# Reading an antibody interface on a Pararobbsia DUF2795 protein

The surface this antibody covers takes in parts of two helices and the loops beside them, with exposed hydrophobic side chains, backbone open to hydrogen bonding and a few charges. It belongs to a DUF2795 domain-containing protein from Pararobbsia. Every structure and outcome here is a computed prediction, untested by experiment.

Target: MSDHRDKRASRPAHSSASRGTRLPNPIEVQKALGGLAYPASKRALVECARARGAKHEIVSTLDQLPDGDYVGPAAISRAMGKLWH

Starting antibody Fv: VH: DVQLQESGPSLVKPSQTLSLTCSVTGDVSKVKALSWIRKFPGNRLEYMGFVLNEEDIHYNPSLKSRISITRDTSKNQYYLDLNSVTTEDTATYYCANLSLDYWGQGTLVTVSA VL: DIVLTQSPATLSVTPGNSVSLSCRASQSVIFYLHWYQQKSHESPRLLIKYASTLASGIPSRFSGSGSGTDFTLSINSVETEDFGMYFCQQGMSDNYTFGGGTKLEIK

Predicted starting complex, target first:
């Protein structure tokens, strides 16, 4: 009989890694967007990252951002941070 | 090719509102958001804020209670209002795009009694 | 606010010599550091964007380097048209800030 009622392991049973893809390295994301003219749409973020040969995880994360215009790196970082919630 | 030009009064009295207009002509698509910057005597530059649209506006916190940046897209014009000015607001005022690579020629505003 | 400290305040140089101008940030701006030139009675002119990328139309004698908090603008073989003010600007936060400037003057 499994004794799951007393285990402290129940708190991490559903690892945070399953809430979505791990956020990529913020420095790598910023490098993938180097030279981008702001304000930029989500589509422009994705296109810029692809054109610069960014890793799939970076492109995928940018594609998950809300539609709209982004005014600079701080705006992108705030939007990426919200993907955890 | 895009041109930005500031216009407005060159002399404003203390306690009044400083009101400036930035007119954008030529390839207006290169100016999607508009910034205001000022340069004080002594070569100190201060970013005042930007407007992208009515929901995306940034004001420098040091000016937040006094500043308004607005736009009229039908005229390709942008506006700066700075309330309750003092002599410390004497500066050359510039408009520029968000990335600060296209600038107007600047306009000197003197605040004096 | 992110404070940018430029040094020296004034730099005297003979045309043909090379110079370096310093900009130090109070906290990391990664590579969101830009350089401008402003001559008397003119508007600022973008020279370097993102620490090291030459802006369109800027001569290759200008270059930028650094990341994080310490940045350098270099002018190889200064020409007479290069004299004037130089400002750094950070774009890491929405509240952009400028350095106090370096005056590049002849002699």
């Amino acid at each position: 009989m499994s004794d799951h009622r007393d285990k402290r392991a129940s708190r991490p049973a559903h690892s945070s890694a399953s809430r979505g893809t791990r956020l990529p390295n913020p420095i790598e994301v910023q490098k993938a967007l180097g030279g981008l003219a702001y304000p930029a749409s989500k589509r422009a973020l994705v296109e810029c990252a692809r054109a610069r040969g960014a890793k799939h995880e970076i492109v995928s994360t940018l594609d998950q951002l809300p539609d709209g215009d982004y005014v600079g790196p701080a705006a992108i970082s705030r939007a990426m941070g919200k993907l955890w919630h | 090719d895009v041109q930005l030009q500031e216009s407005g009064p060159s002399l404003v009295k203390p306690s009044q509102t400083l009101s400036l207009t930035c007119s954008v002509t030529g390839d207006v698509s290169k100016v999607k958001a508009l910034s205001w910057i000022r340069k004080f005597p002594g070569n100190r530059l201060e970013y005042m804020g930007f407007v992208l649209n009515e929901e995306d506006i940034h004001y420098n916190p040091s000016l937040k209670s006094r500043i308004s940046i607005t736009r009229d897209t039908s005229k390709n014009q942008y506006y700066l209002d700075l309330n309750s000015v003092t002599t410390e607001d004497t500066a050359t005022y510039y408009c520029a795009n968000l990335s600060l690579d296209y600038w107007g020629q600047g306009t000197l505003v003197t605040v004096s009694a | 606010d992110i404070v940018l400290t430029q040094s020296p305040a004034t730099l005297s140089v003979t045309p043909g010599n090379s110079v370096s101008l310093s900009c130090r940030a109070s906290q990391s701006v990664i590579f969101y550091l830009h350089w401008y030139q402003q001559k008397s009675h003119e508007s600022p002119r973008l020279l370097i964007k993102y620490a090291s990328t030459l802006a369109s139309g800027i001569p290759s004698r200008f270059s930028g380097s650094g990341s994080g908090t310490d940045f350098t603008l270099s002018i190889n073989s200064v020409e007479t048209e290069d004299f004037g003010m130089y400002f750094c600007q950070q774009g890491m936060s929405d509240n952009y800030t400028f350095g106090g400037g370096t005056k590049l003057e002849i002699k």

Numbering runs sequentially along each chain, and antibody residues are marked heavy or light. Initially, the heavy chain covers target Tyr38, Pro39 and Val71, while the light chain reaches target Ile27, Gln30, Lys31, Gly35, Leu36, Pro73 and Arg78. Each round is compared with the parent sequence, the best design up to that point.

## The helix face and the Tyr38 loop

Problem, round 1: What is the verdict on light p.Ile30Tyr?

Solution: Predicted neutral, so the parent sequence stays. In CDR-L1, isoleucine rests on target Ile27, and tyrosine reaches Gln30 as well. The position appears to have room for a ring but little use for it.

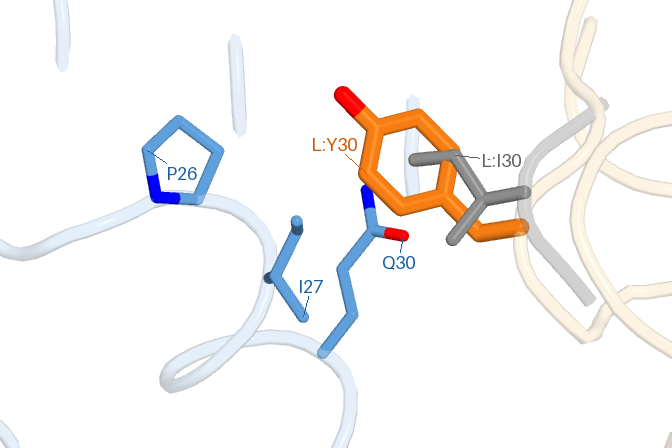
Light p.Ile30Tyr near target Pro26, Ile27 and Gln30, with the old side chain gray, the new one orange and target residues blue. Only one of the repeated predictions is pictured each time, with dashes for its possible hydrogen bonds; the discussion ignores those that don't recur across predictions.

Problem, round 2: Does heavy p.Ser99Asp give better affinity than the parent sequence has?

Solution: Yes, predicted affinity improves, and the change is carried forward. In CDR-H3, serine hydrogen-bonds to the backbone of target Tyr38. Aspartate keeps that bond and also lies against Ala37 and Tyr38. A somewhat larger polar side chain probably fits this loop more snugly while still satisfying its backbone.

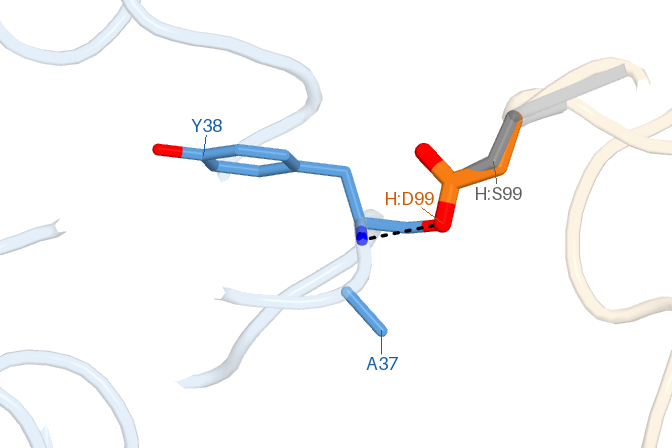
Heavy p.Ser99Asp beside target Ala37 and Tyr38.

## Around target Val71 and Pro39

Problem, round 3: Is the antibody a worse binder after heavy p.Phe50Leu?

Solution: Yes, it is predicted to bind worse. The CDR-H2 phenylalanine leans on target Val71, whereas leucine finds no lasting contact. Both are hydrophobic, so the ring's reach and shape probably matter.

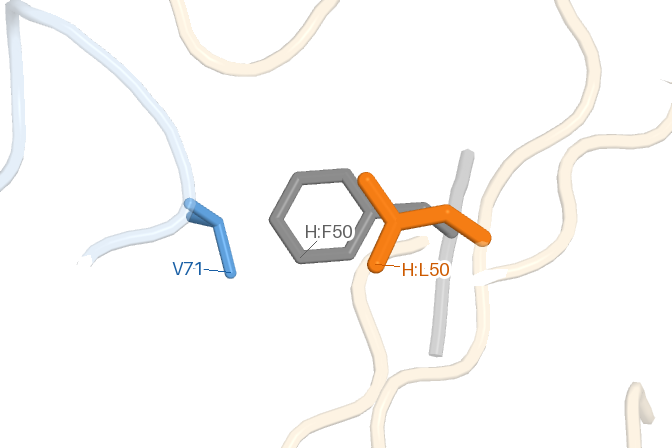
Heavy p.Phe50Leu with target Val71.

Problem, round 4: Does heavy p.Lys32Trp leave affinity intact?

Solution: No, predicted affinity drops sharply. The CDR-H1 lysine lies against target Pro39, but with tryptophan the complex cannot be placed reliably. A rigid double ring may not fit where a flexible chain does, though an uncertain structure cannot confirm that.

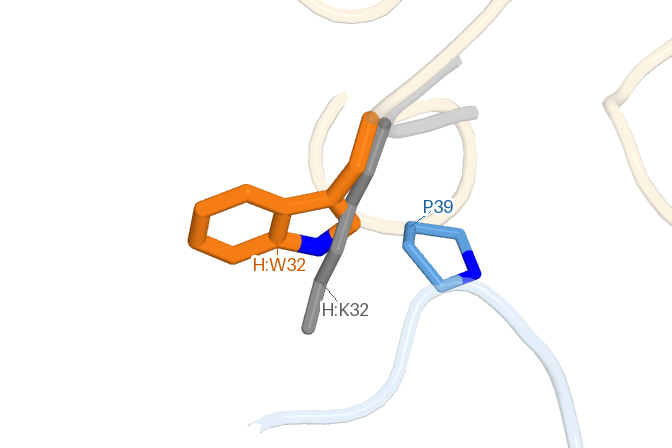
Heavy p.Lys32Trp near target Pro39, with the variant overlaid on the parent's pose.

## The light chain loops and their heavy chain neighbors

Problem, round 5: How do light p.Phe31Tyr and light p.Tyr96Phe fare together?

Solution: They are predicted to be detrimental. Light Phe31 covers target Gln30, Lys31 and Gly34, while tyrosine keeps only Lys31. In CDR-L3, light Tyr96 grazes target Val71, and phenylalanine has no stable partner. One ring gains a hydroxyl as the other loses one, and their effects cannot be separated.

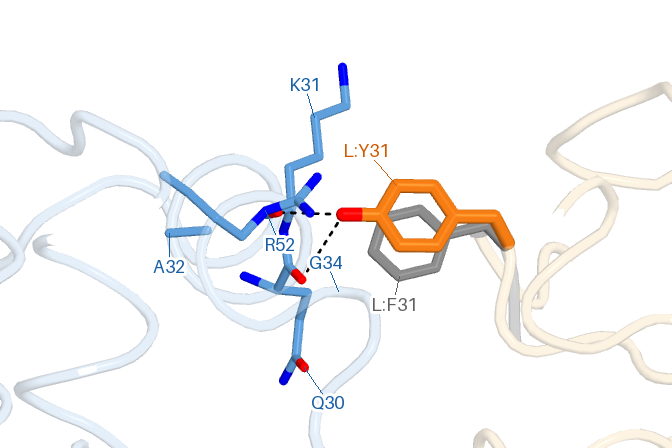
Light p.Phe31Tyr with target Gln30, Lys31, Ala32, Gly34 and Arg52.

Problem, round 6: Do heavy p.Asp99Asn and light p.Tyr96Lys improve affinity?

Solution: No, predicted affinity is about equal, and the parent sequence stands. Asparagine retains the backbone bond and packing at target Tyr38 but lets go of Ala37. Lysine gives up the faint touch on target Val71, and heavy Ala33 leaves target Pro39. Unless the changes offset each other, heavy position 99 seems not to need a negative charge.

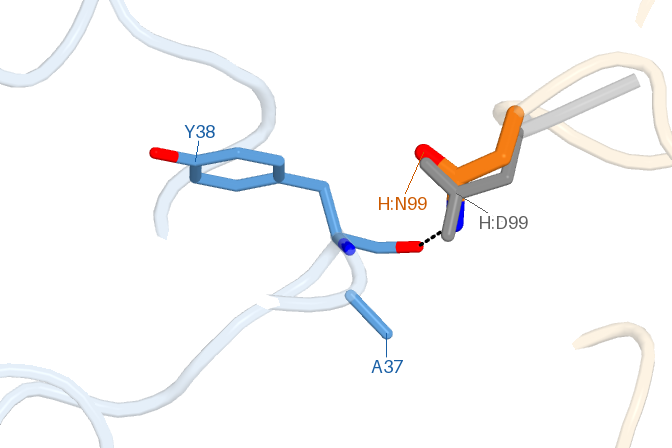
Heavy p.Asp99Asn beside target Ala37 and Tyr38.

Problem, round 7: Do heavy p.Asp56Asn and light p.Tyr50Ser make a worse binder?

Solution: No, it is predicted to bind better, and both changes join the parent sequence. In CDR-H2, aspartate skims target Asp69, and asparagine skims Val71 too. In CDR-L2, tyrosine covers target Gly35 and hydrogen-bonds to the Leu36 backbone, while serine only brushes Gly35.

The contacts alone do not explain the gain. Removing a negative charge near target Asp69 may help, as may removing bulk beside the loop, but neither change is tested alone.

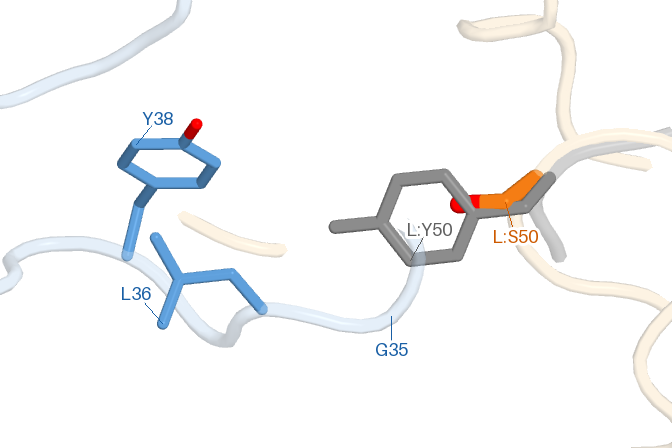
Light p.Tyr50Ser with target Gly35, Leu36 and Tyr38.

## The hydrophobic patch and its Asp69 edge

Problem, round 8: Does affinity survive heavy p.Leu98Tyr?

Solution: No, the model predicts a steep fall. The CDR-H3 leucine spans target Tyr38, Pro39 and Val71. Tyrosine trades Pro39 for Gly72, and heavy Asp99 loses target Ala37. A long, flat ring seems a poor match for a space that branched leucine fills.

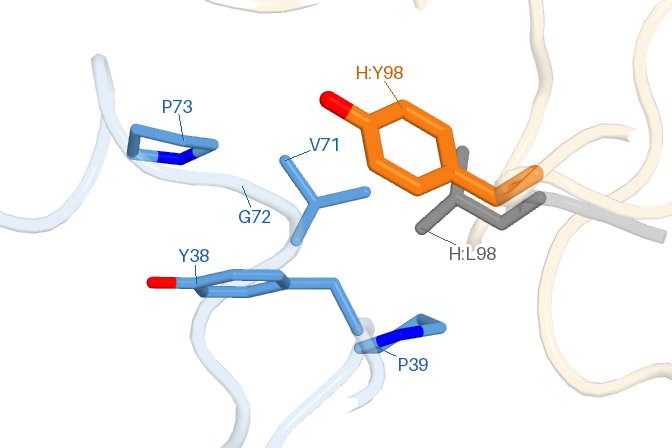
Heavy p.Leu98Tyr among target Tyr38, Pro39, Val71, Gly72 and Pro73.

Problem, round 9: What is the verdict on heavy p.Ala33Arg with heavy p.Phe50Asn?

Solution: Strongly detrimental, by prediction. The CDR-H1 alanine sits on target Pro39, whereas arginine reaches Val71. Asparagine loses the ring's hold on that valine, the pose shifts, and heavy Leu52 leaves it too. Charged and polar groups probably suit this greasy patch poorly, though each change's share is unknown.

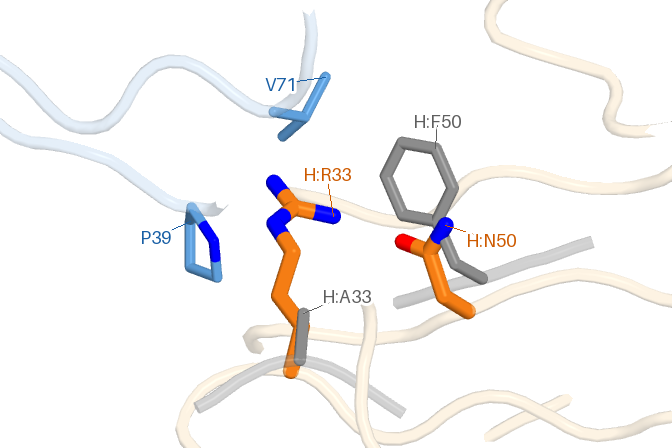
Heavy p.Ala33Arg and heavy p.Phe50Asn near target Pro39 and Val71.

Problem, round 10: Does heavy p.Asn56Leu raise affinity?

Solution: No, computed affinity is about the same, and asparagine stays. Both side chains just graze target Asp69 and Val71, although heavy Leu52 loses Val71 in the variant. This edge position appears to accept polar and nonpolar uncharged residues alike.

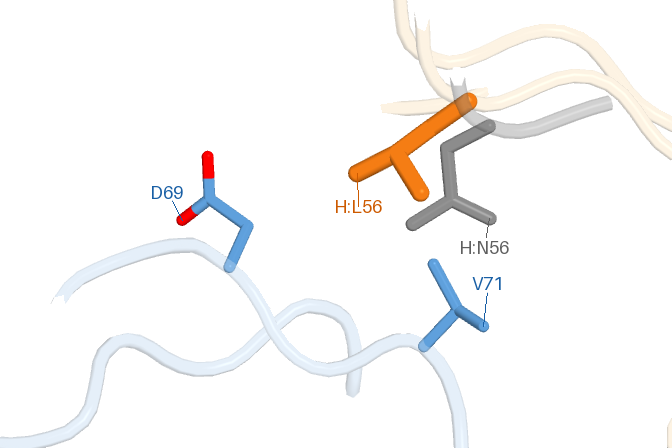
Heavy p.Asn56Leu beside target Asp69 and Val71.

## Between target Gln30 and Pro73

Problem, round 11: Is binding worse with heavy p.Phe50Gly and light p.Tyr32Ser?

Solution: Yes, it is predicted to be far worse. Glycine has no side chain to reach target Val71. In CDR-L1, tyrosine hydrogen-bonds to target Gln30 and packs against both Gln30 and Pro73. Serine bonds to Gln30, also through its own backbone, but loses the packing.

Light Phe31 leaves target Gln30 and Gly34, while light Ser50 gains a bond to the target Gly35 backbone. The new hydrogen bonds apparently cannot replace two rings.

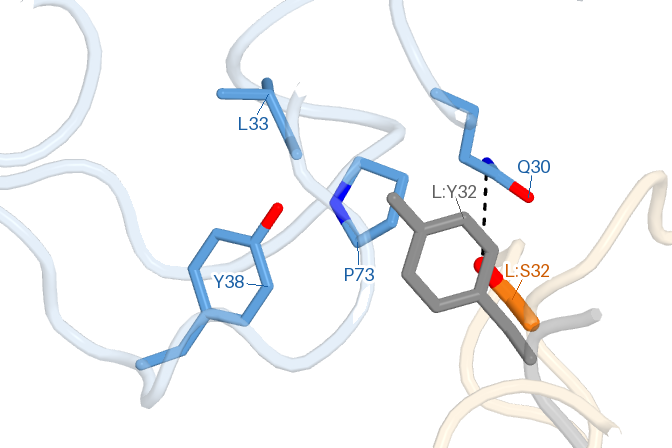
Light p.Tyr32Ser with target Gln30, Leu33, Tyr38 and Pro73.

Problem, round 12: Do light p.Tyr32Ser and light p.Ser50Leu preserve affinity?

Solution: No, expected affinity falls a long way. The new serine again bonds to target Gln30 without covering Pro73, and leucine settles on target Gly34 rather than brushing Gly35. Light Phe31 trades target Gly34 for Ile27 and bonds to Gln30 through its backbone. Light Met92 loses target Pro73, and heavy Leu52 loses target Val71. The missing tyrosine is a recurring suspect, but leucine may contribute.

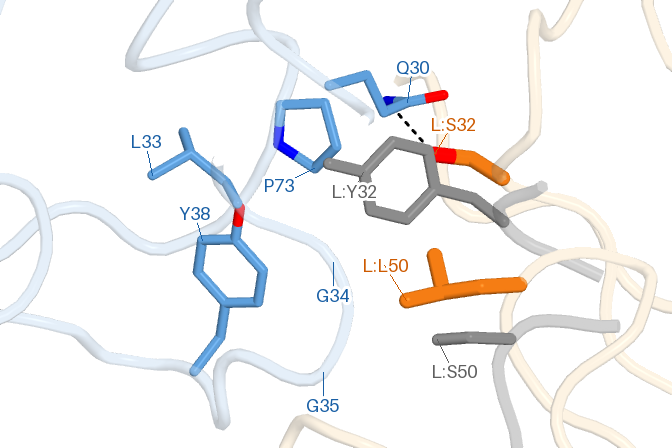
Light p.Tyr32Ser and light p.Ser50Leu with target Gln30, Leu33, Gly34, Gly35, Tyr38 and Pro73.

Problem, round 13: How should we judge heavy p.Asp99Leu with light p.Tyr32Val?

Solution: The predicted effect is very detrimental. Leucine still lies against target Ala37 and Tyr38, but its side chain cannot bond to the backbone. Valine keeps target Pro73 and loses Gln30 entirely. Heavy Ala33 also leaves target Pro39. Both changes remove a hydrogen bond, suggesting that packing alone is insufficient at one or both sites.

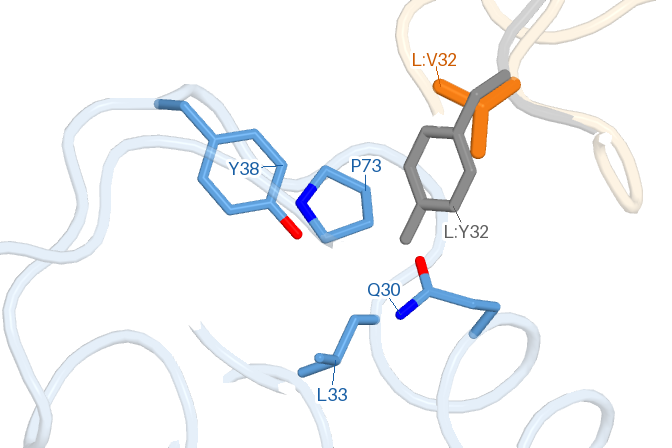
Light p.Tyr32Val with target Gln30, Leu33, Tyr38 and Pro73.

## The CDR-L1 rim and the heavy chain core

Problem, round 14: Does light p.Phe31Thr bring better affinity?

Solution: No, modelled affinity is about equal, so the parent sequence is kept. Threonine makes none of phenylalanine's contacts with target Gln30, Lys31 and Gly34, and heavy Ala33 leaves target Pro39. Neighbors may compensate: light Ile30 picks up target Lys31, while light Tyr32 and Ser50 bond to the backbones of target Gln30 and Gly35, respectively. Lost ring contacts alone are therefore a doubtful explanation for round 5.

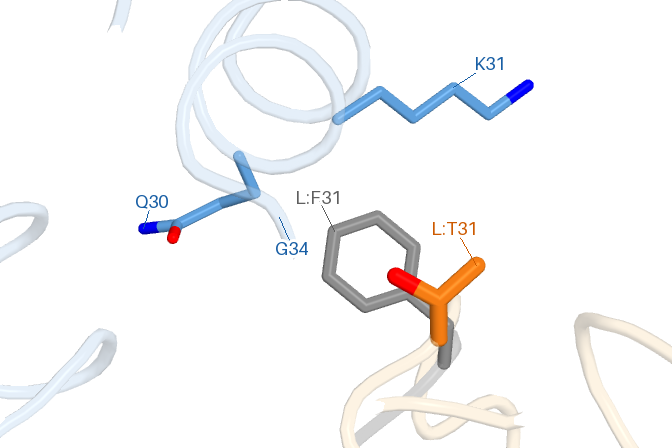
Light p.Phe31Thr with target Gln30, Lys31 and Gly34.

Problem, round 15: Does the antibody bind worse with heavy p.Leu98Pro and light p.Phe31Leu?

Solution: Yes, much worse in the prediction. Proline keeps target Pro39 but loses Tyr38 and Val71, and heavy Lys32 and Ala33 both leave Pro39. The light chain leucine merely grazes target Lys31, dropping Gln30 and Gly34. Since that position tolerates threonine, the short, rigid proline is the likelier cause.

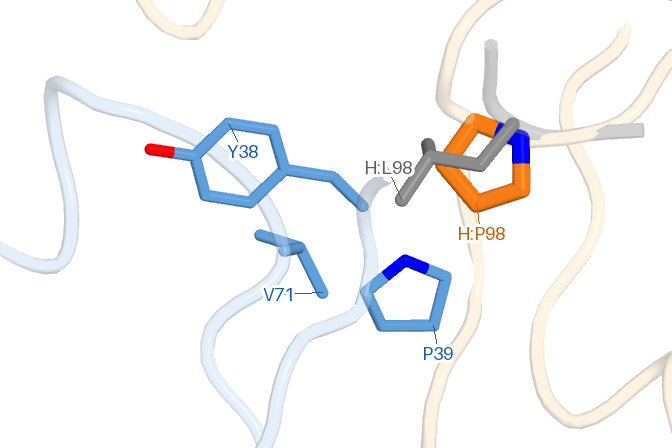
Heavy p.Leu98Pro with target Tyr38, Pro39 and Val71.

Problem, round 16: Is affinity intact after heavy p.Phe50Trp and light p.Ile30Leu?

Solution: No, predicted affinity drops. Tryptophan meets target Val71 as phenylalanine does, and leucine meets target Gln30 as isoleucine now does. These contacts leave the loss unexplained, though the larger ring may fit less comfortably.

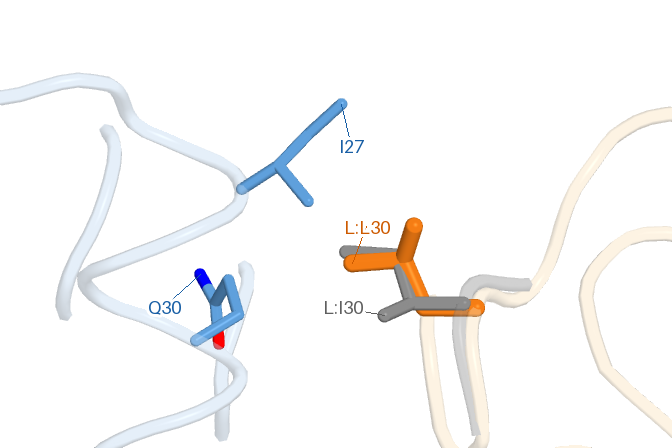
Light p.Ile30Leu beside target Ile27 and Gln30.

## What this surface asks of a binder

The best design comes from round 7 and carries heavy p.Ser99Asp, heavy p.Asp56Asn and light p.Tyr50Ser. It is predicted to bind far better than the start, with a confidently modelled interface.

Final sequence: VH: DVQLQESGPSLVKPSQTLSLTCSVTGDVSKVKALSWIRKFPGNRLEYMGFVLNEENIHYNPSLKSRISITRDTSKNQYYLDLNSVTTEDTATYYCANLDLDYWGQGTLVTVSA VL: DIVLTQSPATLSVTPGNSVSLSCRASQSVIFYLHWYQQKSHESPRLLIKSASTLASGIPSRFSGSGSGTDFTLSINSVETEDFGMYFCQQGMSDNYTFGGGTKLEIK

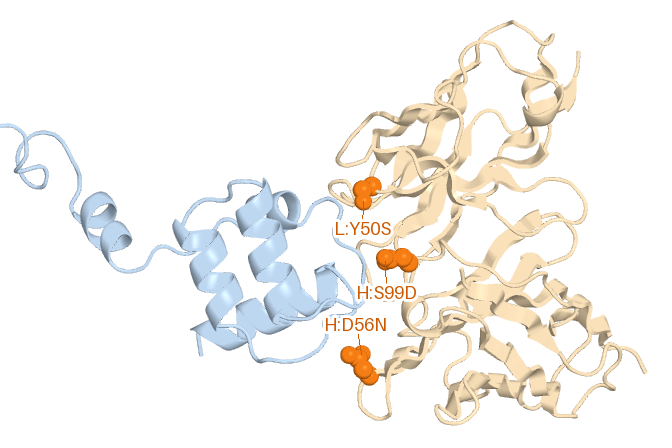
The final complex, with the target pale blue, the antibody pale orange and side chains that differ from the start as orange spheres.

The predictions favor closely fitted hydrophobic cover for target Tyr38, Pro39 and Val71. Heavy Leu98 spans the patch and heavy Phe50 reaches Val71, supported by heavy Lys32, Ala33 and Leu52.

They also favor side chains that both pack and hydrogen-bond: aspartate, or perhaps asparagine, at heavy 99 for the target Tyr38 backbone, and tyrosine at light 32 between target Gln30 and Pro73, though that tyrosine is never changed alone. Light Met92 on target Pro73 and the salt bridge from light Asp94 to target Arg78 are present but untested.

At the rim, an uncharged heavy 56 and a small light 50 are favored as a pair, while light 30 and 31 allow some variety. The predictions argue against bulky rings at heavy 32 or 98, replacing heavy Phe50, and giving up fitted packing in the core for extra hydrogen bonds.